Client: How does a nanobody grip a mostly helical patch where greasy valines and methionines sit among charged side chains and exposed backbone? The target is a regulatory domain protein, possibly just one domain of it.

Target sequence: MPVVAEVKGNVDRAARKVFDRAIDVAGGLRKLVEHRNLTWLPSLAEAAYVVVMKEVGGMTAKAIAAELGITEATVRNITSSDPEEVRRYLSGELPDLSEHVAGGLAKLAFGQLREEGKI

Starting nanobody: QLQLVESGGGLVQAGGSLRLSCTASGSYVAMGWFRQGPGKEREFVAYIWGGGSSTYYADSVKGRFTISRDNAKNTLYLQMNSLKSEDTAVYYCAAATSIFSSSAVWGKGTRVTVSS

Backbone model:
């Protein structure tokens, strides 16, 4: 299925860029070692795909949920995430990364990449 | 039951222009164009997202071809400029109806011949 392969490849590459940039926003790889709490990394990967599918693909929450095998509620939590939650996590005010913070990180990362012309 | 109906193929001189159309009968995630030249494998040309404006092109057509969409008509266009003999092919419209479940629909193709 050549058209599906092209689309999937572009989604995977964009999500990877968002994920990598979000790690940098969160303080980089070394910062992750310092905190020893990595349970949020799958949530960030999920958020990266959700943000790309919404912002690049124009997909509905229902369609995104179906593609990723997650709930629409999870998609909505990610897309409605507030960047302020990111600041609270980085300042130590939040003990763990939530779906809301992961969504905020992914949204910030996407925005930076878009401004730079890299996505 | 998504159906794709292509039109616009024909004979054109090198350096000329041609516009292909593809009308979809339903919803899709992304649509695009592929082509198969004589004795060659089918290759990617361009695609556009169904809900967004992001476009993607093969290197061989960048700057010469433009993909676009008319949402009111549910129709995909490929504007082909500065045509070369290497662009001679059957052009297929294709739609992805899913990203990860590998669901796609193909048109019957429209022939483009570029004469030198």
């Amino acid at each position: 299925m050549p058209v599906v392969a092209e689309v999937k490849g572009n989604v995977d590459r964009a999500a990877r860029k968002v994920f990598d940039r979000a790690i940098d926003v969160a303080g980089g790889l070394r910062k992750l070692v310092e905190h020893r709490n990595l349970t949020w990394l799958p949530s960030l990967a999920e958020a990266a795909y959700v943000v790309v599918m919404k912002e690049v693909g124009g997909m509905t929450a229902k369609a995104i949920a179906a593609e990723l095998g997650i709930t629409e509620a999870t998609v909505r939590n990610i897309t409605s995430s507030d960047p302020e939650e990111v600041r609270r996590y980085l300042s130590g005010e939040l003990p763990d990364l939530s779906e809301h913070v992961a969504g905020g990180l992914a949204k910030l990362a996407f925005g930076q990449l878009r401004e730079e012309g890299k996505i | 039951q998504l159906q794709l109906v292509e039109s616009g193929g024909g004979l054109v001189q090198a350096g000329g222009s041609l516009r292909l159309s593809c009308t979809a009968s339903g919803s899709y995630v992304a649509m695009g164009w592929f082509r198969q030249g004589p004795g060659k494998e089918r290759e990617f040309v361009a695609y556009i997202w169904g809900g967004g404006s992001s476009t993607y092109y093969a290197d061989s057509v960048k700057g010469r071809f433009t993909i676009s969409r008319d949402n009111a008509k549910n129709t995909l266009y490929l504007q082909m400029n500065s045509l070369k003999s290497e662009d001679t092919a059957v052009y297929y419209c294709a739609a992805a109806t899913s990203i990860f479940s590998s669901s796609a629909v193909w048109g019957k193709g429209t022939r483009v011949t570029v004469s030198s």

Consultant: It has to cover the hydrophobic surface while giving buried polar groups a partner. All structures and binding effects here are computed, not measured. Numbering runs sequentially along each chain rather than by an antibody scheme, and residues are the binder's unless assigned to the target. Each design is compared with the parent sequence, the best so far.

Client: Do Gly51→Lys, Ala96→Val and Ser102→Asn together weaken the interaction?

Consultant: No, it is predicted to tighten, and all three enter the parent sequence. Val96 offers target Val3 and Val4 more hydrophobic surface than alanine, and Asn102 rests against target Val4, which serine only grazes. Lys51, like glycine, hardly reaches target Gly57 and Gly58. No single replacement can take the credit.

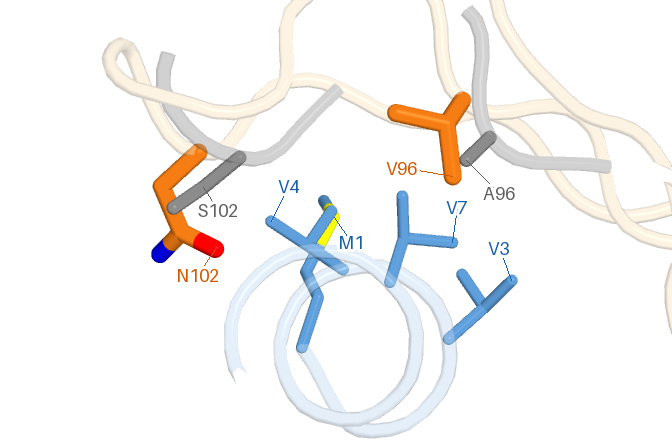
Ala96→Val and Ser102→Asn, with old side chains gray, new ones orange, and target Met1, Val3, Val4 and Val7 blue. In every panel, a dashed line is a polar contact in that particular model; the text follows the consensus of the predictions, so the two can differ.

Client: Is the effect of Val29→Ala on affinity positive, negative or null?

Consultant: Strongly negative in the prediction. Valine leans on target Met59, and alanine yields no reliable binding arrangement, perhaps because it is too short to support that contact.

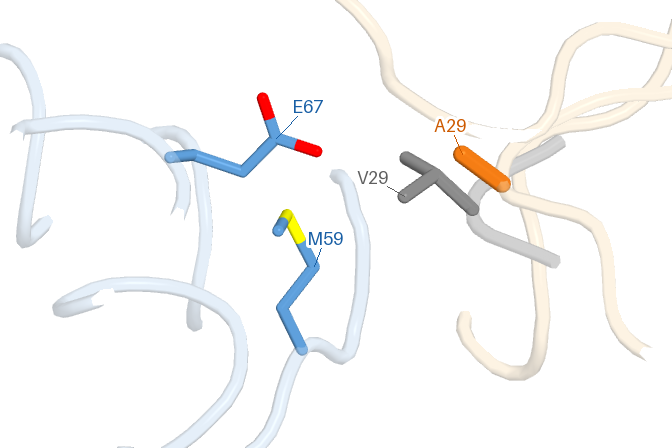
Val29→Ala near target Met59 and Glu67.

Client: Predict the direction in which Ala104→Glu shifts affinity.

Consultant: Upward; affinity likely rises, and Glu104 is kept. Alanine only skims target Met1, Val3 and Val4. Glutamate lies against them and hydrogen-bonds to the backbone of both valines. Backbone NH groups at the start of a helix lack partners, which probably suits a carboxylate.

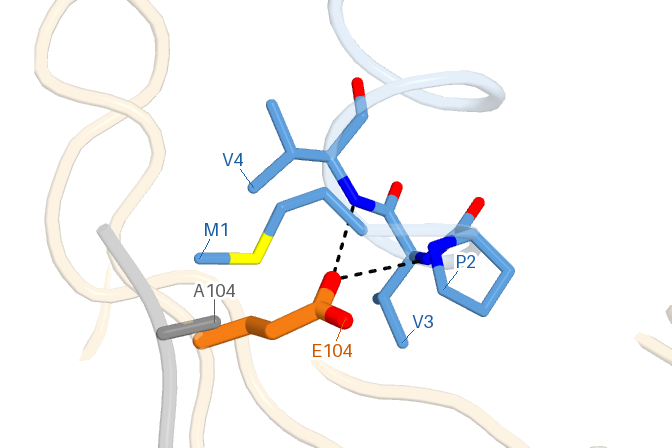
Ala104→Glu beside target Met1 through Val4.

Client: Do Tyr47→Arg, Ser98→Arg and Phe100→Tyr cost us anything in binding?

Consultant: Yes, much predicted binding is lost. Arg47 forms a salt bridge with target Glu6 but surrenders tyrosine's contacts with target Val7 and Asn10. Arg98 makes a salt bridge to target Glu67, where serine hydrogen-bonds. Tyr100 gains a hydrogen bond to target Asp12 but loses packing against target Tyr49, Glu67 and Leu68. The new polar contacts apparently cannot repay the lost aromatic packing.

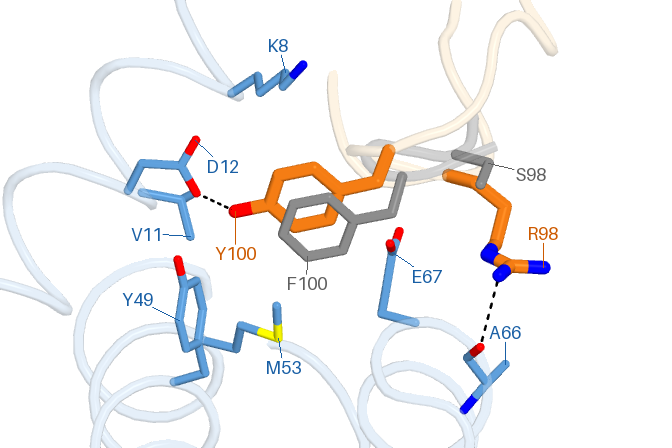
Phe100→Tyr and Ser98→Arg among target Lys8, Asp12, Tyr49, Met53 and Glu67.

Client: What are Trp49→Tyr, Ile99→Leu and Ser103→Phe likely to do to binding?

Consultant: Likely diminish it greatly, with no dependable complex emerging. In the parent sequence, Trp49 spans target Val7, Val11, Val56 and Gly57, Ile99 meets target Val7, Lys8 and Glu67, and Ser103 is peripheral. A smaller ring at 49 may cover too little, though any of the three could be responsible.

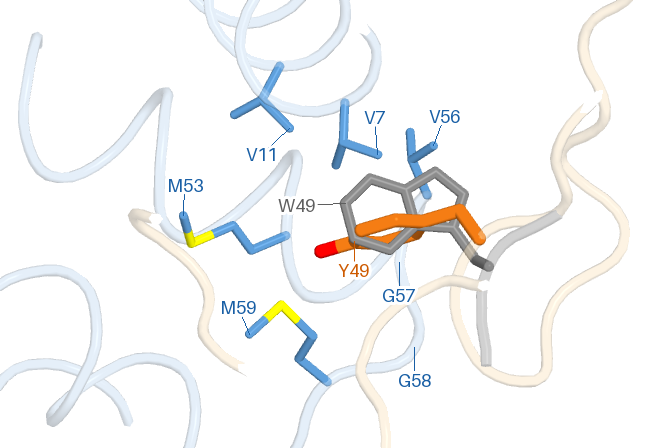
Trp49→Tyr overlaid on the parent complex, near target Val7, Val11, Val56 and Gly57.

Client: Does Ile99→Tyr weaken the interaction?

Consultant: Yes, sharply, in a prediction that finds no convincing fit. Isoleucine nestles against target Val7 and Lys8 while its backbone hydrogen-bonds to target Glu67. A long, flat ring may not fit without displacing that backbone.

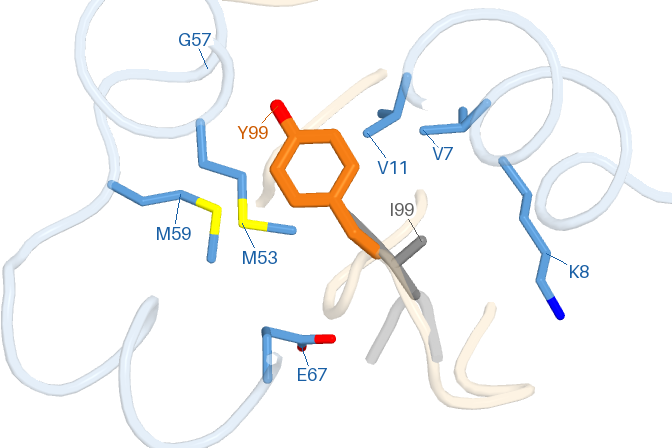
Ile99→Tyr with target Val7, Lys8, Met59 and Glu67.

Client: Is Val29→Ile positive, negative or null for affinity?

Consultant: Negative, as modelled, so valine stays. Isoleucine keeps the contact with target Met59 and adds target Glu67, but Gly52 loses its backbone hydrogen bond to target Gly57, and Lys51 leaves target Gly58. The extra carbon may nudge the neighboring loop in this parent sequence.

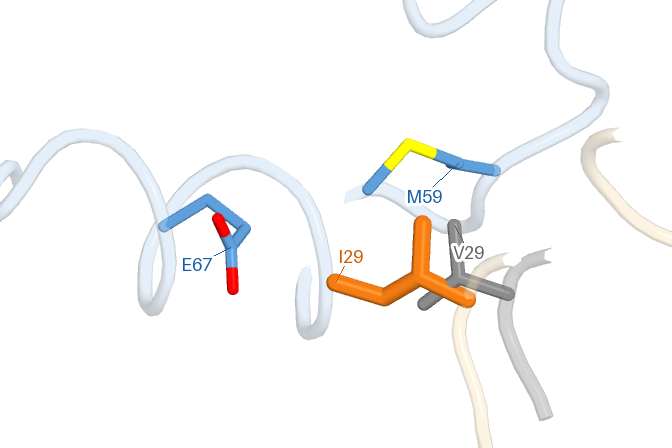
Val29→Ile beside target Met59 and Glu67.

Client: Which way does Ser54→Pro shift affinity?

Consultant: Downward; affinity likely drops steeply. Proline presses on target Val56, which serine just brushes, yet the bond from Gly52 to target Gly57 disappears. Proline's ring restricts the backbone and may distort this loop.

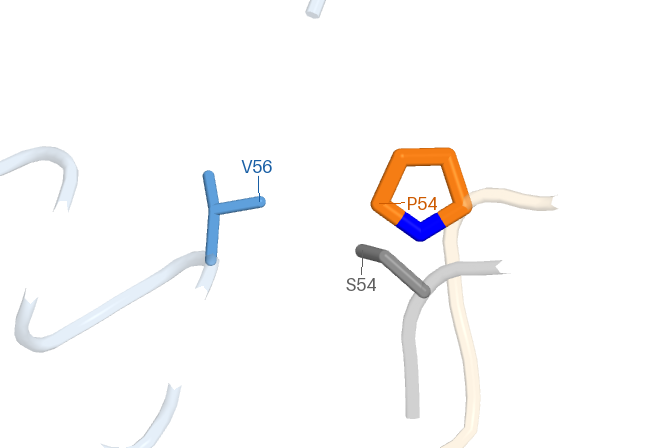
Ser54→Pro next to target Val56.

Client: Does Gly52→Ser cost us anything?

Consultant: No, it gains predicted binding and is carried forward. Position 52 trades its backbone bond with target Gly57 for packing there and a hydrogen bond to the backbone of target Val56. Ser54 now bonds to that backbone too, and Trp49 reaches target Met59. Small polar side chains seem well suited to this helix end.

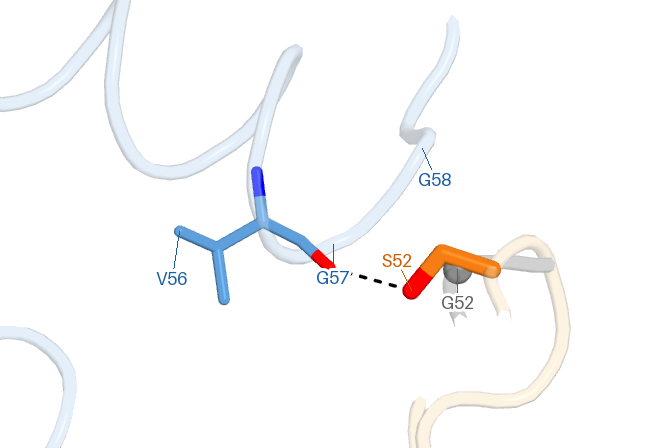
Gly52→Ser with target Val56, Gly57 and Gly58.

Client: With Ser52 in place, what's Ser54→Pro likely to do?

Consultant: Likely diminish binding severely. Proline still touches target Val56 but cannot donate serine's hydrogen bond, and Ser52 comes away from target Gly57. Since proline also fares badly when there is no such bond to lose, loop shape probably matters too.

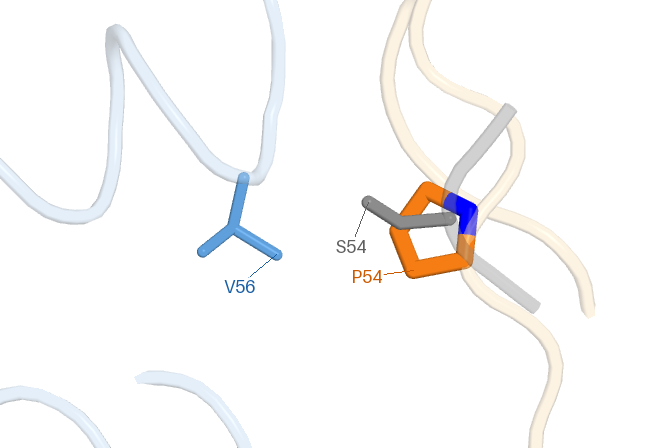
Ser54→Pro alongside target Val56.

Client: Do Tyr47→Arg, Lys51→Pro and Val96→Tyr weaken the interaction?

Consultant: Yes, greatly, and the modelled binder docks differently. Tyr47 on target Glu6, Val7 and Asn10 gives way to Arg47 pairing with target Glu115 and Glu116. Position 96 abandons target Val3, Val4 and Val7 for target Glu115, and position 51 leaves target Gly58. The new contacts probably signal that the original site no longer fits.

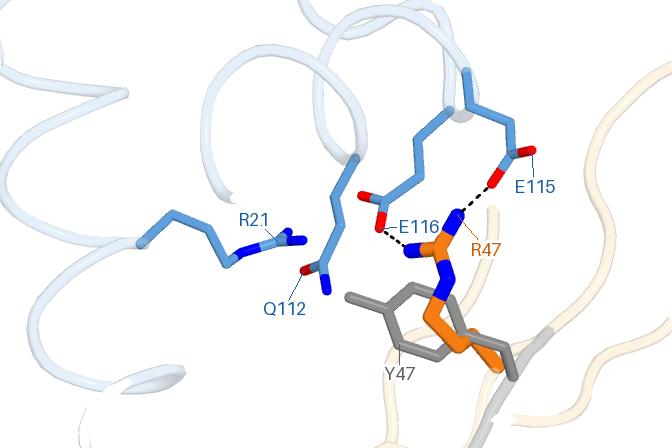
Tyr47→Arg, with the parent binder superimposed on the variant, near target Arg21, Gln112, Glu115 and Glu116.

Client: Is the effect of Ser103→Thr positive, negative or null?

Consultant: Essentially null in the prediction, so the parent sequence stands. Either residue scarcely reaches target Val4, and both carry a hydroxyl.

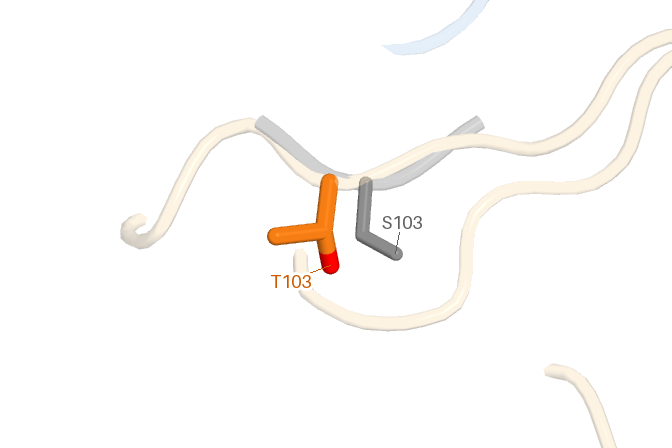
Ser103→Thr, with no target residue near enough to draw.

Client: Predict how Tyr47→His, Ser54→Asp and Ser103→Arg shift affinity.

Consultant: Downward; affinity likely falls a long way, and no trustworthy complex appears. Histidine may fall short of tyrosine's hydrogen bond to target Asn10, and aspartate's side chain cannot donate one to the backbone of target Val56. Arginine adds bulk where serine has little contact. Their shares cannot be separated.

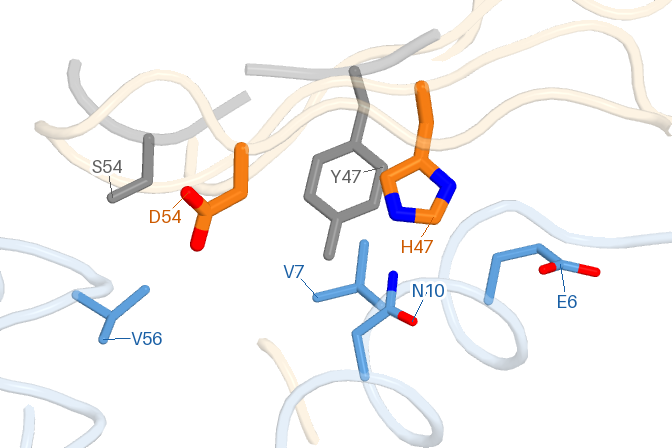
Tyr47→His and Ser54→Asp with target Glu6, Val7, Asn10 and Val56.

Client: Does Trp49→Val cost us any binding?

Consultant: Yes, a large loss is predicted, with no clear docking. Tryptophan bridges target Val7 and Val11 on one side and target Val56, Gly57 and Met59 on the other. Valine is hydrophobic too, but presumably much too small for that span.

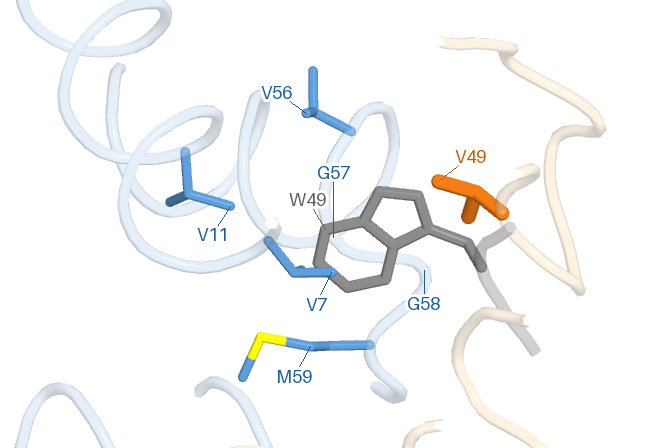
Trp49→Val amid target Val7, Val11, Val56, Gly57 and Met59.

Client: What's Glu104→Asn likely to do?

Consultant: Likely diminish binding drastically, leaving the binder's placement uncertain. Asparagine is shorter and neutral, so it probably cannot reproduce glutamate's bonds to the backbone of target Val3 and Val4. That may not be the whole explanation, since earlier designs dock with alanine here.

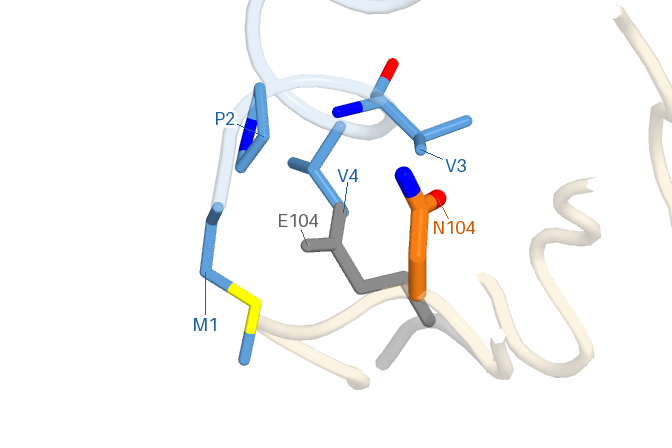
Glu104→Asn overlaid on the parent complex, beside target Met1 through Val4.

Client: Do Ser54→Arg, Val96→Tyr and Phe100→Leu weaken the interaction?

Consultant: Yes, it is expected to weaken severely, and no credible arrangement results. The replacements disturb Ser54's bond to target Val56, Val96's seat on target Val3, Val4 and Val7, and Phe100's packing against target Lys8, Tyr49 and Met53. Crowding and loss of the Phe100 ring are both plausible causes.

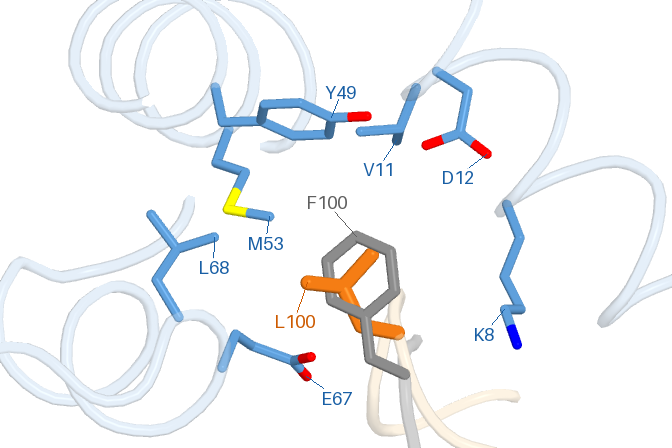
Phe100→Leu among target Lys8, Tyr49, Met53, Glu67 and Leu68.

Client: Are Val29→Ile, Ser53→Arg and Ser103→Thr together positive, negative or null?

Consultant: Positive for predicted affinity, and all three are kept. Ile29 reaches target Met59, which valine no longer steadily touches in this parent sequence, and Ser52 gains a backbone bond with target Gly57, though Trp49 slips off target Val56. Position 53 has no steady contact either way, and 103 remains marginal. The contacts do not settle the credit, but isoleucine's earlier setback suggests that context matters.

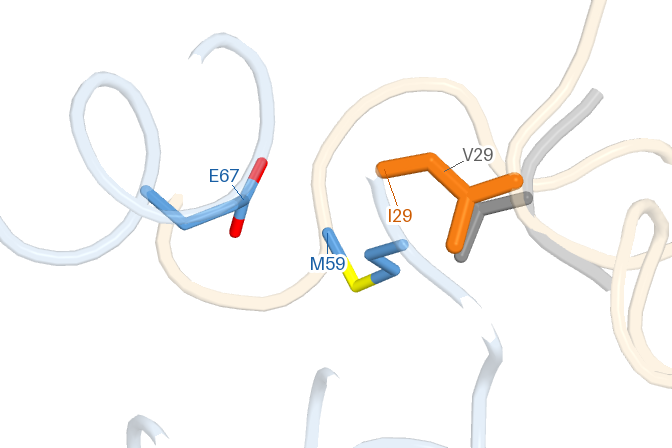
Val29→Ile with target Met59 and Glu67.

Client: In which direction does Thr103→Val move affinity?

Consultant: Downward; it likely drops a great deal, so threonine stays. Valine loses only a glancing touch on target Val4, and Asn102 even gains a hydrogen bond to target Lys8, so the contacts do not explain it. The hydroxyl shared by serine and threonine may support the loop or its hydration.

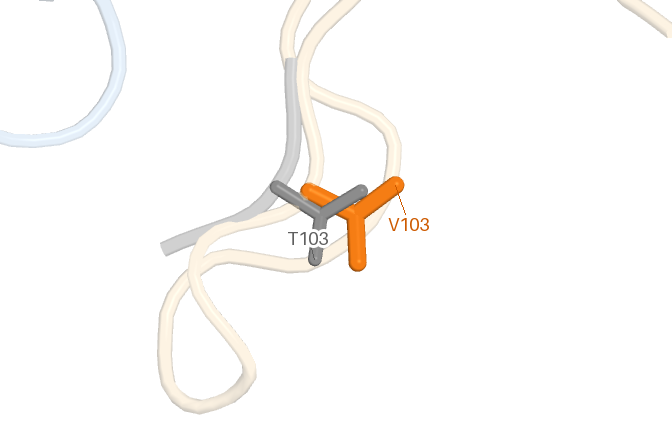
Thr103→Val, with no target residue close enough to show.

Client: Which design is best overall?

Consultant: The one carrying Val29→Ile, Gly51→Lys, Gly52→Ser, Ser53→Arg, Ala96→Val, Ser102→Asn, Ser103→Thr and Ala104→Glu. It is predicted to bind far better than the start, with a confidently modelled interface.

Its sequence: QLQLVESGGGLVQAGGSLRLSCTASGSYIAMGWFRQGPGKEREFVAYIWGKSRSTYYADSVKGRFTISRDNAKNTLYLQMNSLKSEDTAVYYCAAVTSIFSNTEVWGKGTRVTVSS

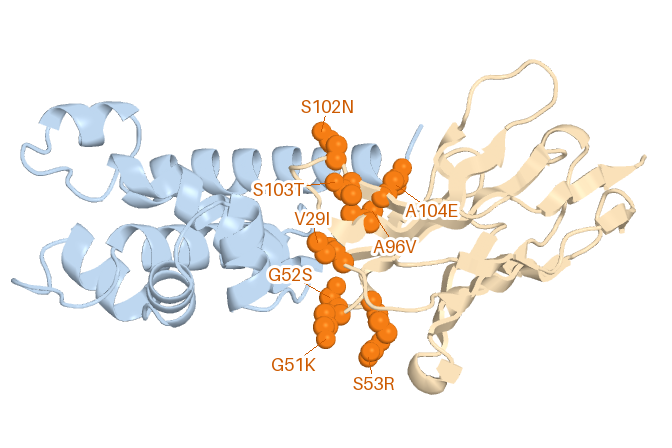
The whole final complex, with the target pale blue, the binder pale orange and side chains that differ from the start as orange spheres.

Client: So what does this target want from a binder?

Consultant: The predictions favor a fitted hydrophobic center: broad Trp49 across target Val7, Val11 and Met59, Tyr47 reaching target Asn10, and Phe100 against target Tyr49 and Met53, with compact, branched Val96 and Ile99 on the target's first helix. Of these, only 49 and 99 are probed singly.

Around that center they favor well-placed hydrogen bonds: Glu104 to the backbone of target Val3 and Val4, serines at 52 and 54 to the backbone of target Val56, and the 98–100 stretch to target Glu67. They also prefer valine or isoleucine at 29, depending on context, and a small hydroxyl side chain at 103.

They disfavor shrinking 29, 49 or 104, proline at 54, tyrosine at 99, valine at 103, and combinations that trade aromatic packing for salt bridges.